The starting design was an antibody Fv lying across a helix and the following loop of its target, an integral membrane protein from Kineococcus radiotolerans. All structures and outcomes described here were computed, and none was tested by experiment.

Target sequence: MEPIHLARILALVNTALDGLVVGLGQRTYDLPGRGRRLAAQCGVAFAAGAVMAAADAVWDAATRDRTAPVDPDVIPAHESSLAIGHLVLSTACLPVWWFGRGLPERMRRGGNPRPNRTLALPLGLAYAAGAAPLWWAHARRRTDALTP

Starting design: VH: EVKLHQSGAELVNPGASVKISCKAPGYISTSKYTEWVKQRPGHGLEWIGEIYTVFALTNYNEKFKDKATFTADTSSNTAYMQLSSLTSDDSAVYYCAKYFNYYWGQGTTVTVSS VL: DIELTQSPSSMYASLGERVTITCKASQDINNFVNWFQQKPGKSPKTLIYHASILADGVPSRFSGSGSGQDYSLIISSLEFEDMGIYYCLQNRELPLTFGGGTKLELK

The predicted pose of the binder on its target:
Amino acid sequence: MEPIHLARILALVNTALDGLVVGLGQRTYDLPGRGRRLAAQCGVAFAAGAVMAAADAVWDAATRDRTAPVDPDVIPAHESSLAIGHLVLSTACLPVWWFGRGLPERMRRGGNPRPNRTLALPLGLAYAAGAAPLWWAHARRRTDALTP
Amino acid sequence: EVKLHQSGAELVNPGASVKISCKAPGYISTSKYTEWVKQRPGHGLEWIGEIYTVFALTNYNEKFKDKATFTADTSSNTAYMQLSSLTSDDSAVYYCAKYFNYYWGQGTTVTVSS
Amino acid sequence: DIELTQSPSSMYASLGERVTITCKASQDINNFVNWFQQKPGKSPKTLIYHASILADGVPSRFSGSGSGQDYSLIISSLEFEDMGIYYCLQNRELPLTFGGGTKLELK
Repeated sequence: MEPIHLARILALVNTALDGLVVGLGQRTYDLPGRGRRLAAQCGVAFAAGAVMAAADAVWDAATRDRTAPVDPDVIPAHESSLAIGHLVLSTACLPVWWFGRGLPERMRRGGNPRPNRTLALPLGLAYAAGAAPLWWAHARRRTDALTP
Repeated sequence: EVKLHQSGAELVNPGASVKISCKAPGYISTSKYTEWVKQRPGHGLEWIGEIYTVFALTNYNEKFKDKATFTADTSSNTAYMQLSSLTSDDSAVYYCAKYFNYYWGQGTTVTVSS
Repeated sequence: DIELTQSPSSMYASLGERVTITCKASQDINNFVNWFQQKPGKSPKTLIYHASILADGVPSRFSGSGSGQDYSLIISSLEFEDMGIYYCLQNRELPLTFGGGTKLELK
């Protein structure tokens, strides 16, 4: 399999995972009690981290014979760009969160008993749409970092 | 300059076991495979196997699968190789390496007394 | 298993001489070859990776070439500090395998 095809498959997985983390995270606000919310949020974070680590393991195994040597004290540019892109995306989401923070209560007054469940899919999809270009660019960049 | 730091020399009795450590300085995120290599006078360099530290996934050279066992401790950025049932043929210098033998440790001399 | 045959097993050369060490694989290894230098009592040091790419900090007098099954390490002008044993390694497939080594000595 060509490395770019695998990188793109993993990018789609990680994009979907970004959306799922946001969507499932939103659903946790319908849970009663702070203890249950924190446990669910920690569980979502742990599961997401495990899937991302497994995706990296798949990539490392598939490209082990083509990996260029790097200084371990330096974060690769394609990883830094991905992290910066996620920071920018998250920062851009703050106004949406700030101006939308009353929306669940307004939905509840309008008769929706689980407003965070209703918001989960749209917010997850919106975040995934914002993250997709980051992961798609990362796929190409991590492939370009391999030796020819 | 990147250097892997291995545990010190070992003098051990036949039939015993020895555990060699290999600590990578700095950050683990850029190197996930640790390779192990044996060097004896007259036998050159032999690849023993490797461990992918995040999931402790191992690949052993068939020649060494009953001799060597790899483990890792990701919190300390340290990989380990245990050699069991030592004989005089196991007396050698053992190296760890990363990035498919681009970075090397200083070596650990194991001497099996008779 | 892929066998690597290094030639010569040992050699003498004079300072300033061009030195060529060869590594022949039992099958096509698609440039997945590394070259190492080992000085007495020291760990191996990488010179060349992926057949022809010079490792960081390695003098430009070292170069690598080849394709398919036949690869070479070239020292354009031998210097005193270049004495030691040179090894090739294939990383095309598991198990990783090394050449038998080439001992380089000054005349």

Numbering runs sequentially along each chain. On the target helix, heavy-chain F55 covered A53, A54 and A57, while heavy-chain K32, Y33 and Y52 gathered around D60. Heavy-chain E35 and E50 formed salt bridges with target R64, and light-chain R92 formed one with D65. CDR-H3 followed the target loop from R64 to V70, with light-chain Y49 resting on P69.

Were the binder to take on heavy-chain T30→E + Y99→R + F100→L, the predicted result would be a loss of binding. T30 had lain against target V70 and P76, Y99 against T67 and V70, and F100 against R64 and T67. The mutant could not be placed reliably, but two new charges on a largely nonpolar loop were a plausible cause.

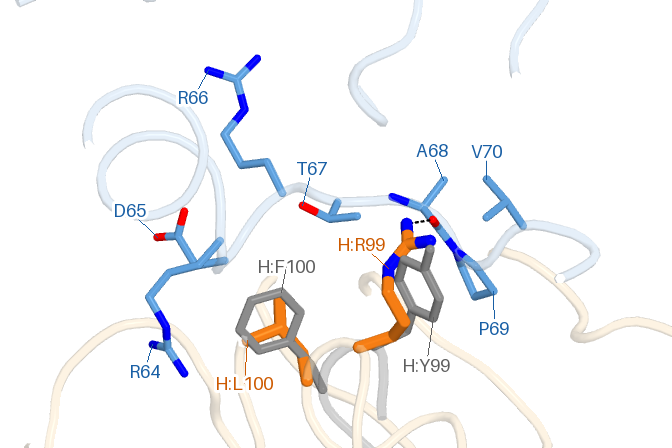
Heavy-chain Y99→R and F100→L beside target R64 to V70, with old side chains gray, new ones orange and target residues blue. Only one of the repeated predictions is pictured each time, with dashes for its possible hydrogen bonds; the text follows the consensus of the predictions, so the two can differ.

What heavy-chain Y33→I + light-chain Y49→E + L94→Q did to modelled binding was reduce it, so the starting design stayed. The original side chains had met target D60, P69 and R64, respectively. No dependable complex emerged. Tyrosine offers proline a flat face that glutamate lacks, though any of the three mutations could have been responsible.

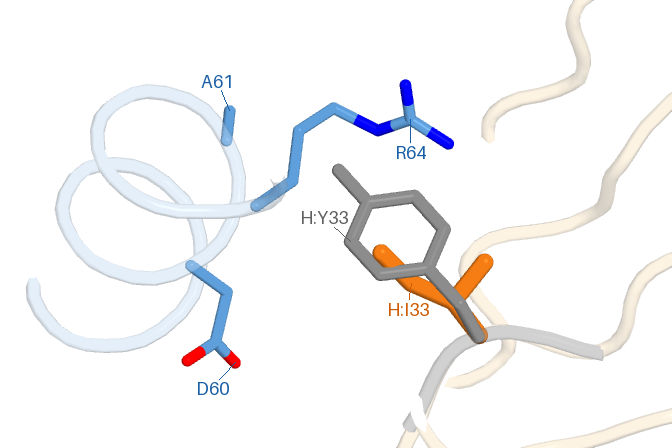
Heavy-chain Y33→I laid onto the earlier pose, near target D60, A61 and R64.

Following heavy-chain I28→Y + F100→P, predicted binding was enhanced, and this became the best design so far. I28 had made no lasting contact, whereas the tyrosine reached target P72. At position 100, the contacts moved from R64 and T67 to T67 and P69.

Nearby heavy-chain residues adjusted too. Y99 left target V70 and hydrogen-bonded to the R64 backbone, N101 replaced Y102 against P69, and Y103 lost its hydrogen bond to the V70 backbone. Both the new ring contact and a stiffer CDR-H3 may have helped.

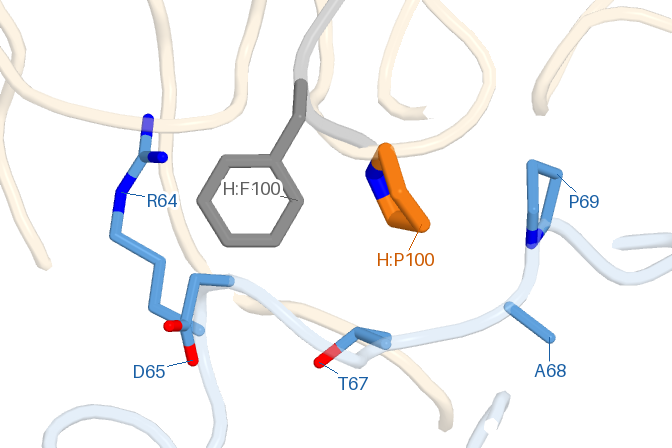
Heavy-chain F100→P beside target R64, T67 and P69.

Heavy-chain F55→R + light-chain R92→W, compared with the best design so far, was predicted to reduce affinity sharply. It gave no credible pose. The pair put a charge where phenylalanine had covered three target alanines and removed the salt bridge to D65, and either could have been costly.

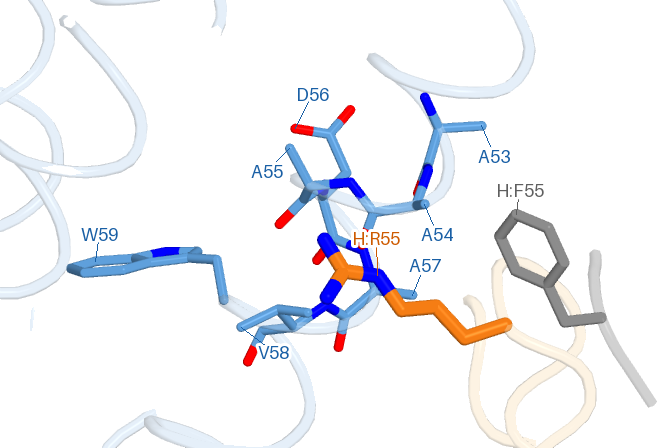
Heavy-chain F55→R laid onto the earlier pose, against target A53 to W59.

The modelled complex suggested that heavy-chain Y28→W + F55→Y loosened binding greatly, although both positions stayed aromatic. The old rings had rested on target P72 and the alanine patch, and the new arrangement was too uncertain to interpret. Tryptophan may have been too bulky, or the added hydroxyl poorly suited to alanines.

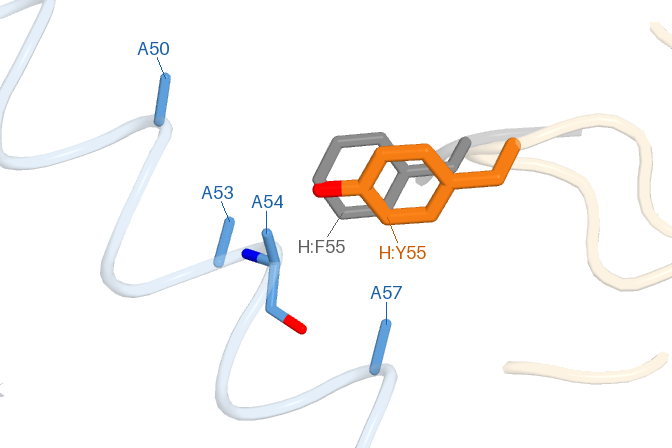
Heavy-chain F55→Y near target A50, A53, A54 and A57.

Once heavy-chain T30→M + light-chain H50→S were made, the binder was expected to grip more loosely than the best design so far. Methionine met target P72 where threonine had met V70. Serine gave up the histidine's contact with T147 and only grazed P69. The new contacts apparently did not repay the lost ones.

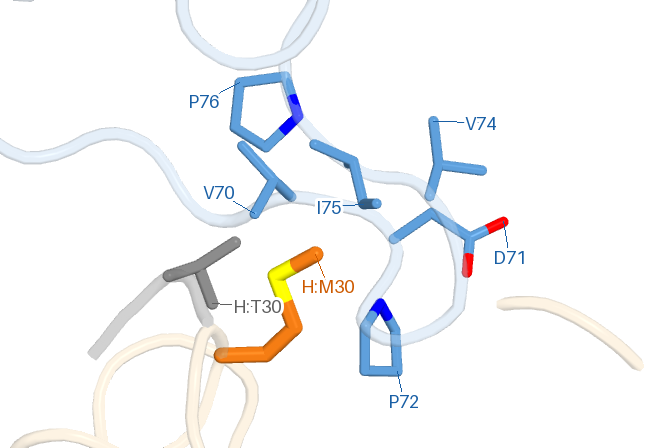
Heavy-chain T30→M near target V70 to P76, with the old binder laid onto the new pose.

With heavy-chain Y28→R + K32→Q + light-chain Y49→D, the predicted result was a large loss of binding, and the pose was unresolved. Charged side chains replaced the tyrosines on target P72 and P69. Since heavy-chain K32 had by then only brushed D60, the lost rings seemed the likelier explanation.

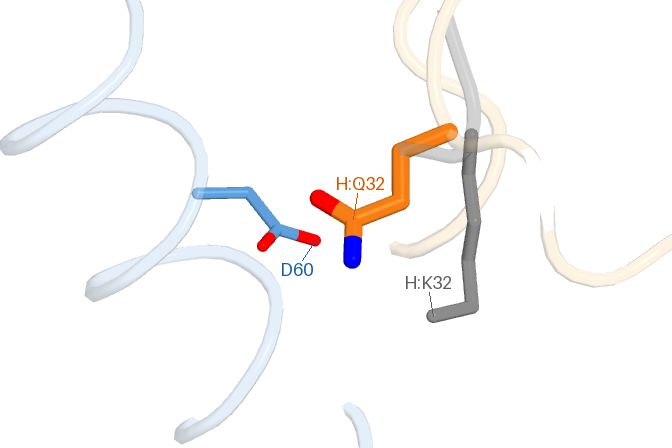
Heavy-chain K32→Q laid onto the earlier pose, near target D60.

What heavy-chain N101→M did to predicted binding was improve it, and the mutation was carried forward. The asparagine had touched target P69 and hydrogen-bonded to the V70 backbone, yet methionine made no persistent contact at all.

The benefit was therefore probably indirect. Heavy-chain K3, in the framework, now lay against target P72 and formed salt bridges with D71 and D73, while light-chain D56 no longer sat near the like charge of D71. These changes apparently outweighed the loss of heavy-chain Y33's contact with R64 and P100's with T67.

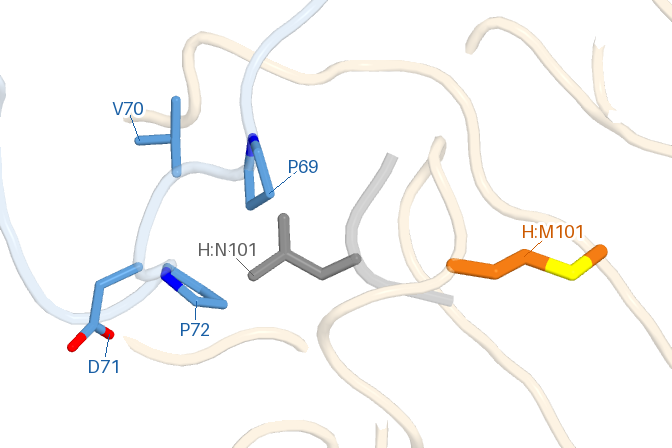
Heavy-chain N101→M beside target P69 to P72.

Following heavy-chain V54→F + light-chain N91→H + L94→R, modelled binding was reduced. Phenylalanine made fuller contact with target A53 than valine had, and histidine newly skimmed R64 and D65. The arginine, however, pressed against target R64, which leucine had only brushed, so repulsion may have offset those gains. Heavy-chain Y33 also regained R64, while Y28 lost a contact with E79.

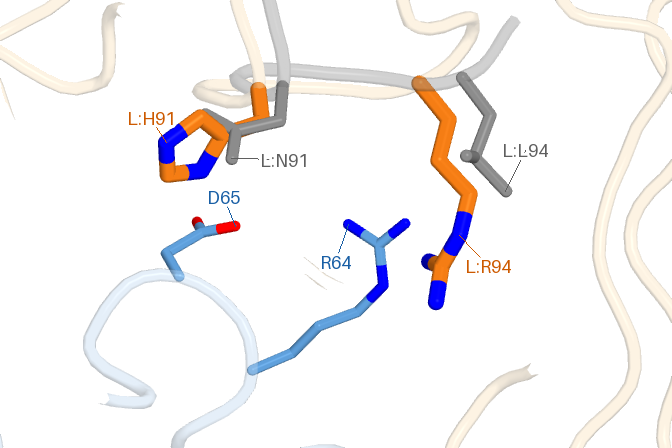
Light-chain L94→R and N91→H beside target R64 and D65.

Heavy-chain F55→M + Y99→W + Y103→W was predicted to enhance affinity, and became the best design so far. M55 kept only A53 of the three target alanines. W99 preserved the tyrosine's contacts with R64 and T67, including the hydrogen bond to the R64 backbone. W103 stayed on V70, D71 and P72 but gave up P69 and a hydrogen bond to the D71 backbone, and heavy-chain Y33 returned to R64.

These contacts did not readily explain the gain. The larger rings may have covered the loop better, but no single mutation could be credited.

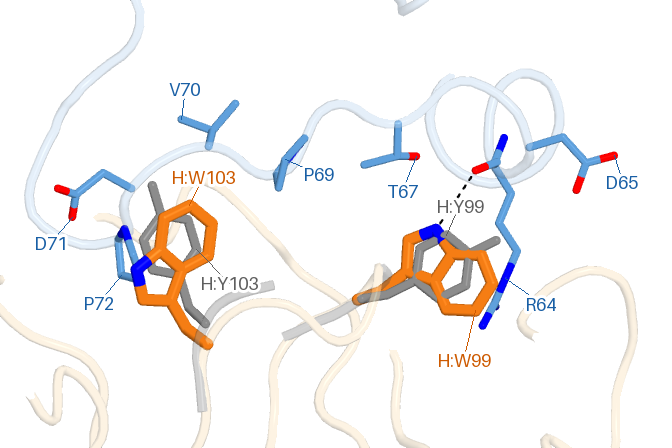
Heavy-chain Y103→W and Y99→W along the target loop from R64 to P72.

The model suggested that heavy-chain Y52→E + light-chain F32→V + L94→K loosened binding markedly. Y52 had lain against target A57 and D60, hydrogen-bonding to the backbone of the first and to the side chain of the second. Glutamate kept none of this, perhaps repelled by D60. Light-chain V32 still met D65 and K94 still just grazed R64, so the tyrosine looked the main loss, which a few new contacts with T67 and T147 did not offset.

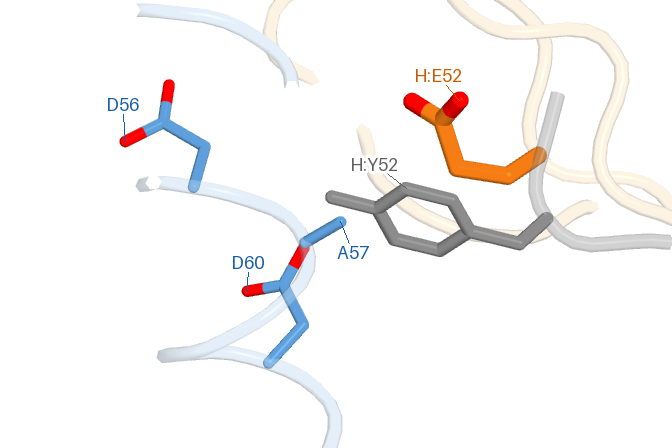
Heavy-chain Y52→E near target D56, A57 and D60.

Once light-chain F32→Y was made, the binder was expected to grip about as tightly as the best design so far, which was retained. The ring stayed on target D65 and added a hydrogen bond to its backbone. That bond may simply have replaced one with water.

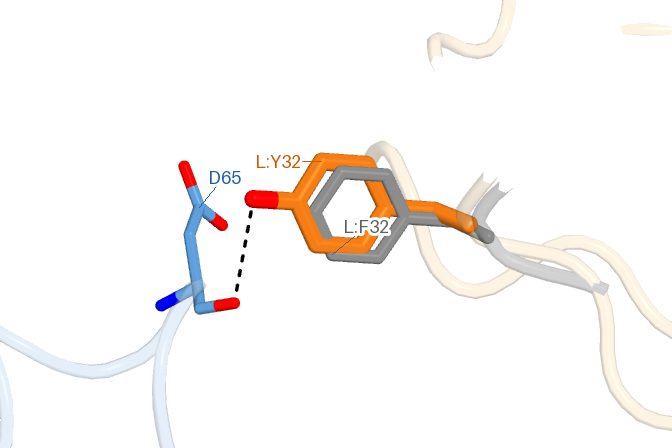
Light-chain F32→Y beside target D65.

Were the binder to take on heavy-chain Y33→H + light-chain Y49→K, the predicted result would be a severe loss of binding. The tyrosines had lain against target R64 and P69, and without them no convincing pose was found. A smaller ring and a flexible, charged chain were presumably poor substitutes.

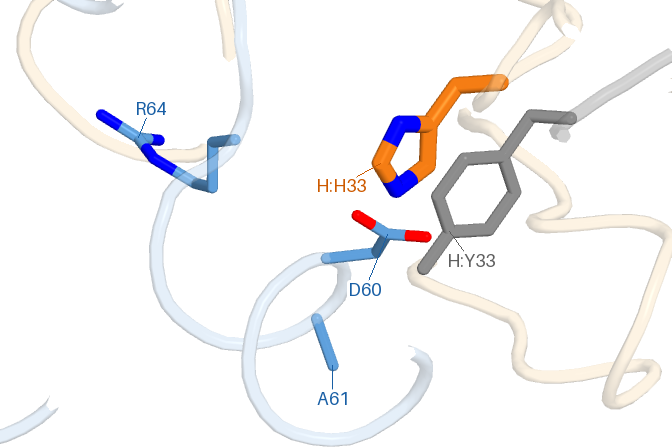
Heavy-chain Y33→H near target D60, A61 and R64.

What heavy-chain Y33→L + Y52→R + light-chain Y49→R did to computed binding was reduce it steeply, again without a trustworthy pose. This removed the tyrosines contacting target R64, A57 and D60, and P69. An arginine at heavy-chain 52 might in principle have paired with D60, but nothing suggested that it compensated.

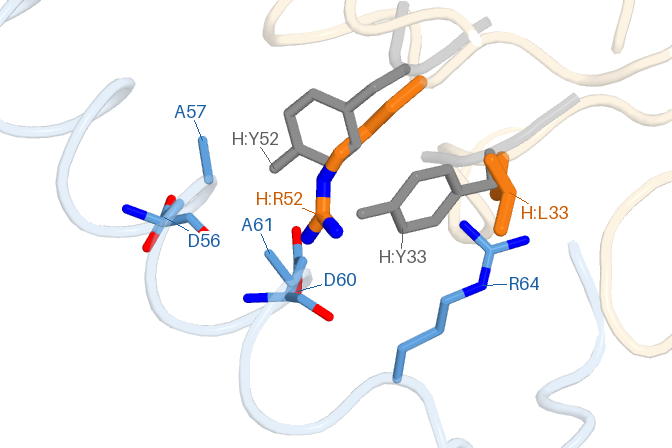
Heavy-chain Y52→R and Y33→L laid onto the earlier pose, near target D56, A57, D60 and R64.

The best design overall carried heavy-chain I28→Y + F55→M + Y99→W + F100→P + N101→M + Y103→W, with the light chain unchanged. It was predicted to bind far better than the start, with a confidently modelled interface.

Final design: VH: EVKLHQSGAELVNPGASVKISCKAPGYYSTSKYTEWVKQRPGHGLEWIGEIYTVMALTNYNEKFKDKATFTADTSSNTAYMQLSSLTSDDSAVYYCAKWPMYWWGQGTTVTVSS VL: DIELTQSPSSMYASLGERVTITCKASQDINNFVNWFQQKPGKSPKTLIYHASILADGVPSRFSGSGSGQDYSLIISSLEFEDMGIYYCLQNRELPLTFGGGTKLELK

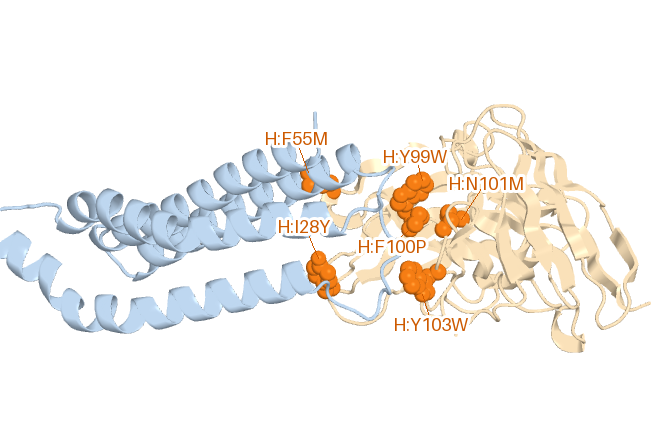
The whole final complex, with the target pale blue, the binder pale orange and side chains that differ from the start as orange spheres.

The predictions favored rings along the target's proline-rich loop: heavy-chain W99 on R64 and T67, P100 on A68 and P69, W103 on V70 to P72, and Y28, which ended up on I75 and P76, together with light-chain Y49 on P69. Heavy-chain M101, the only gain traced to a single mutation, seemed to act indirectly. On the helix, the favored design used heavy-chain Y52 at A57 and D60 and a nonpolar residue at 55, while light-chain 32 accepted phenylalanine or tyrosine against D65.

Charges belonged where they had partners: heavy-chain E35 and E50 at target R64, flanked by Y33, then K32 at D60 and K3 at D71 and D73. The predictions argued against a positive charge beside R64, against replacing heavy-chain Y33, and against trading interface aromatics for charged side chains, though each of these was tried only alongside other mutations.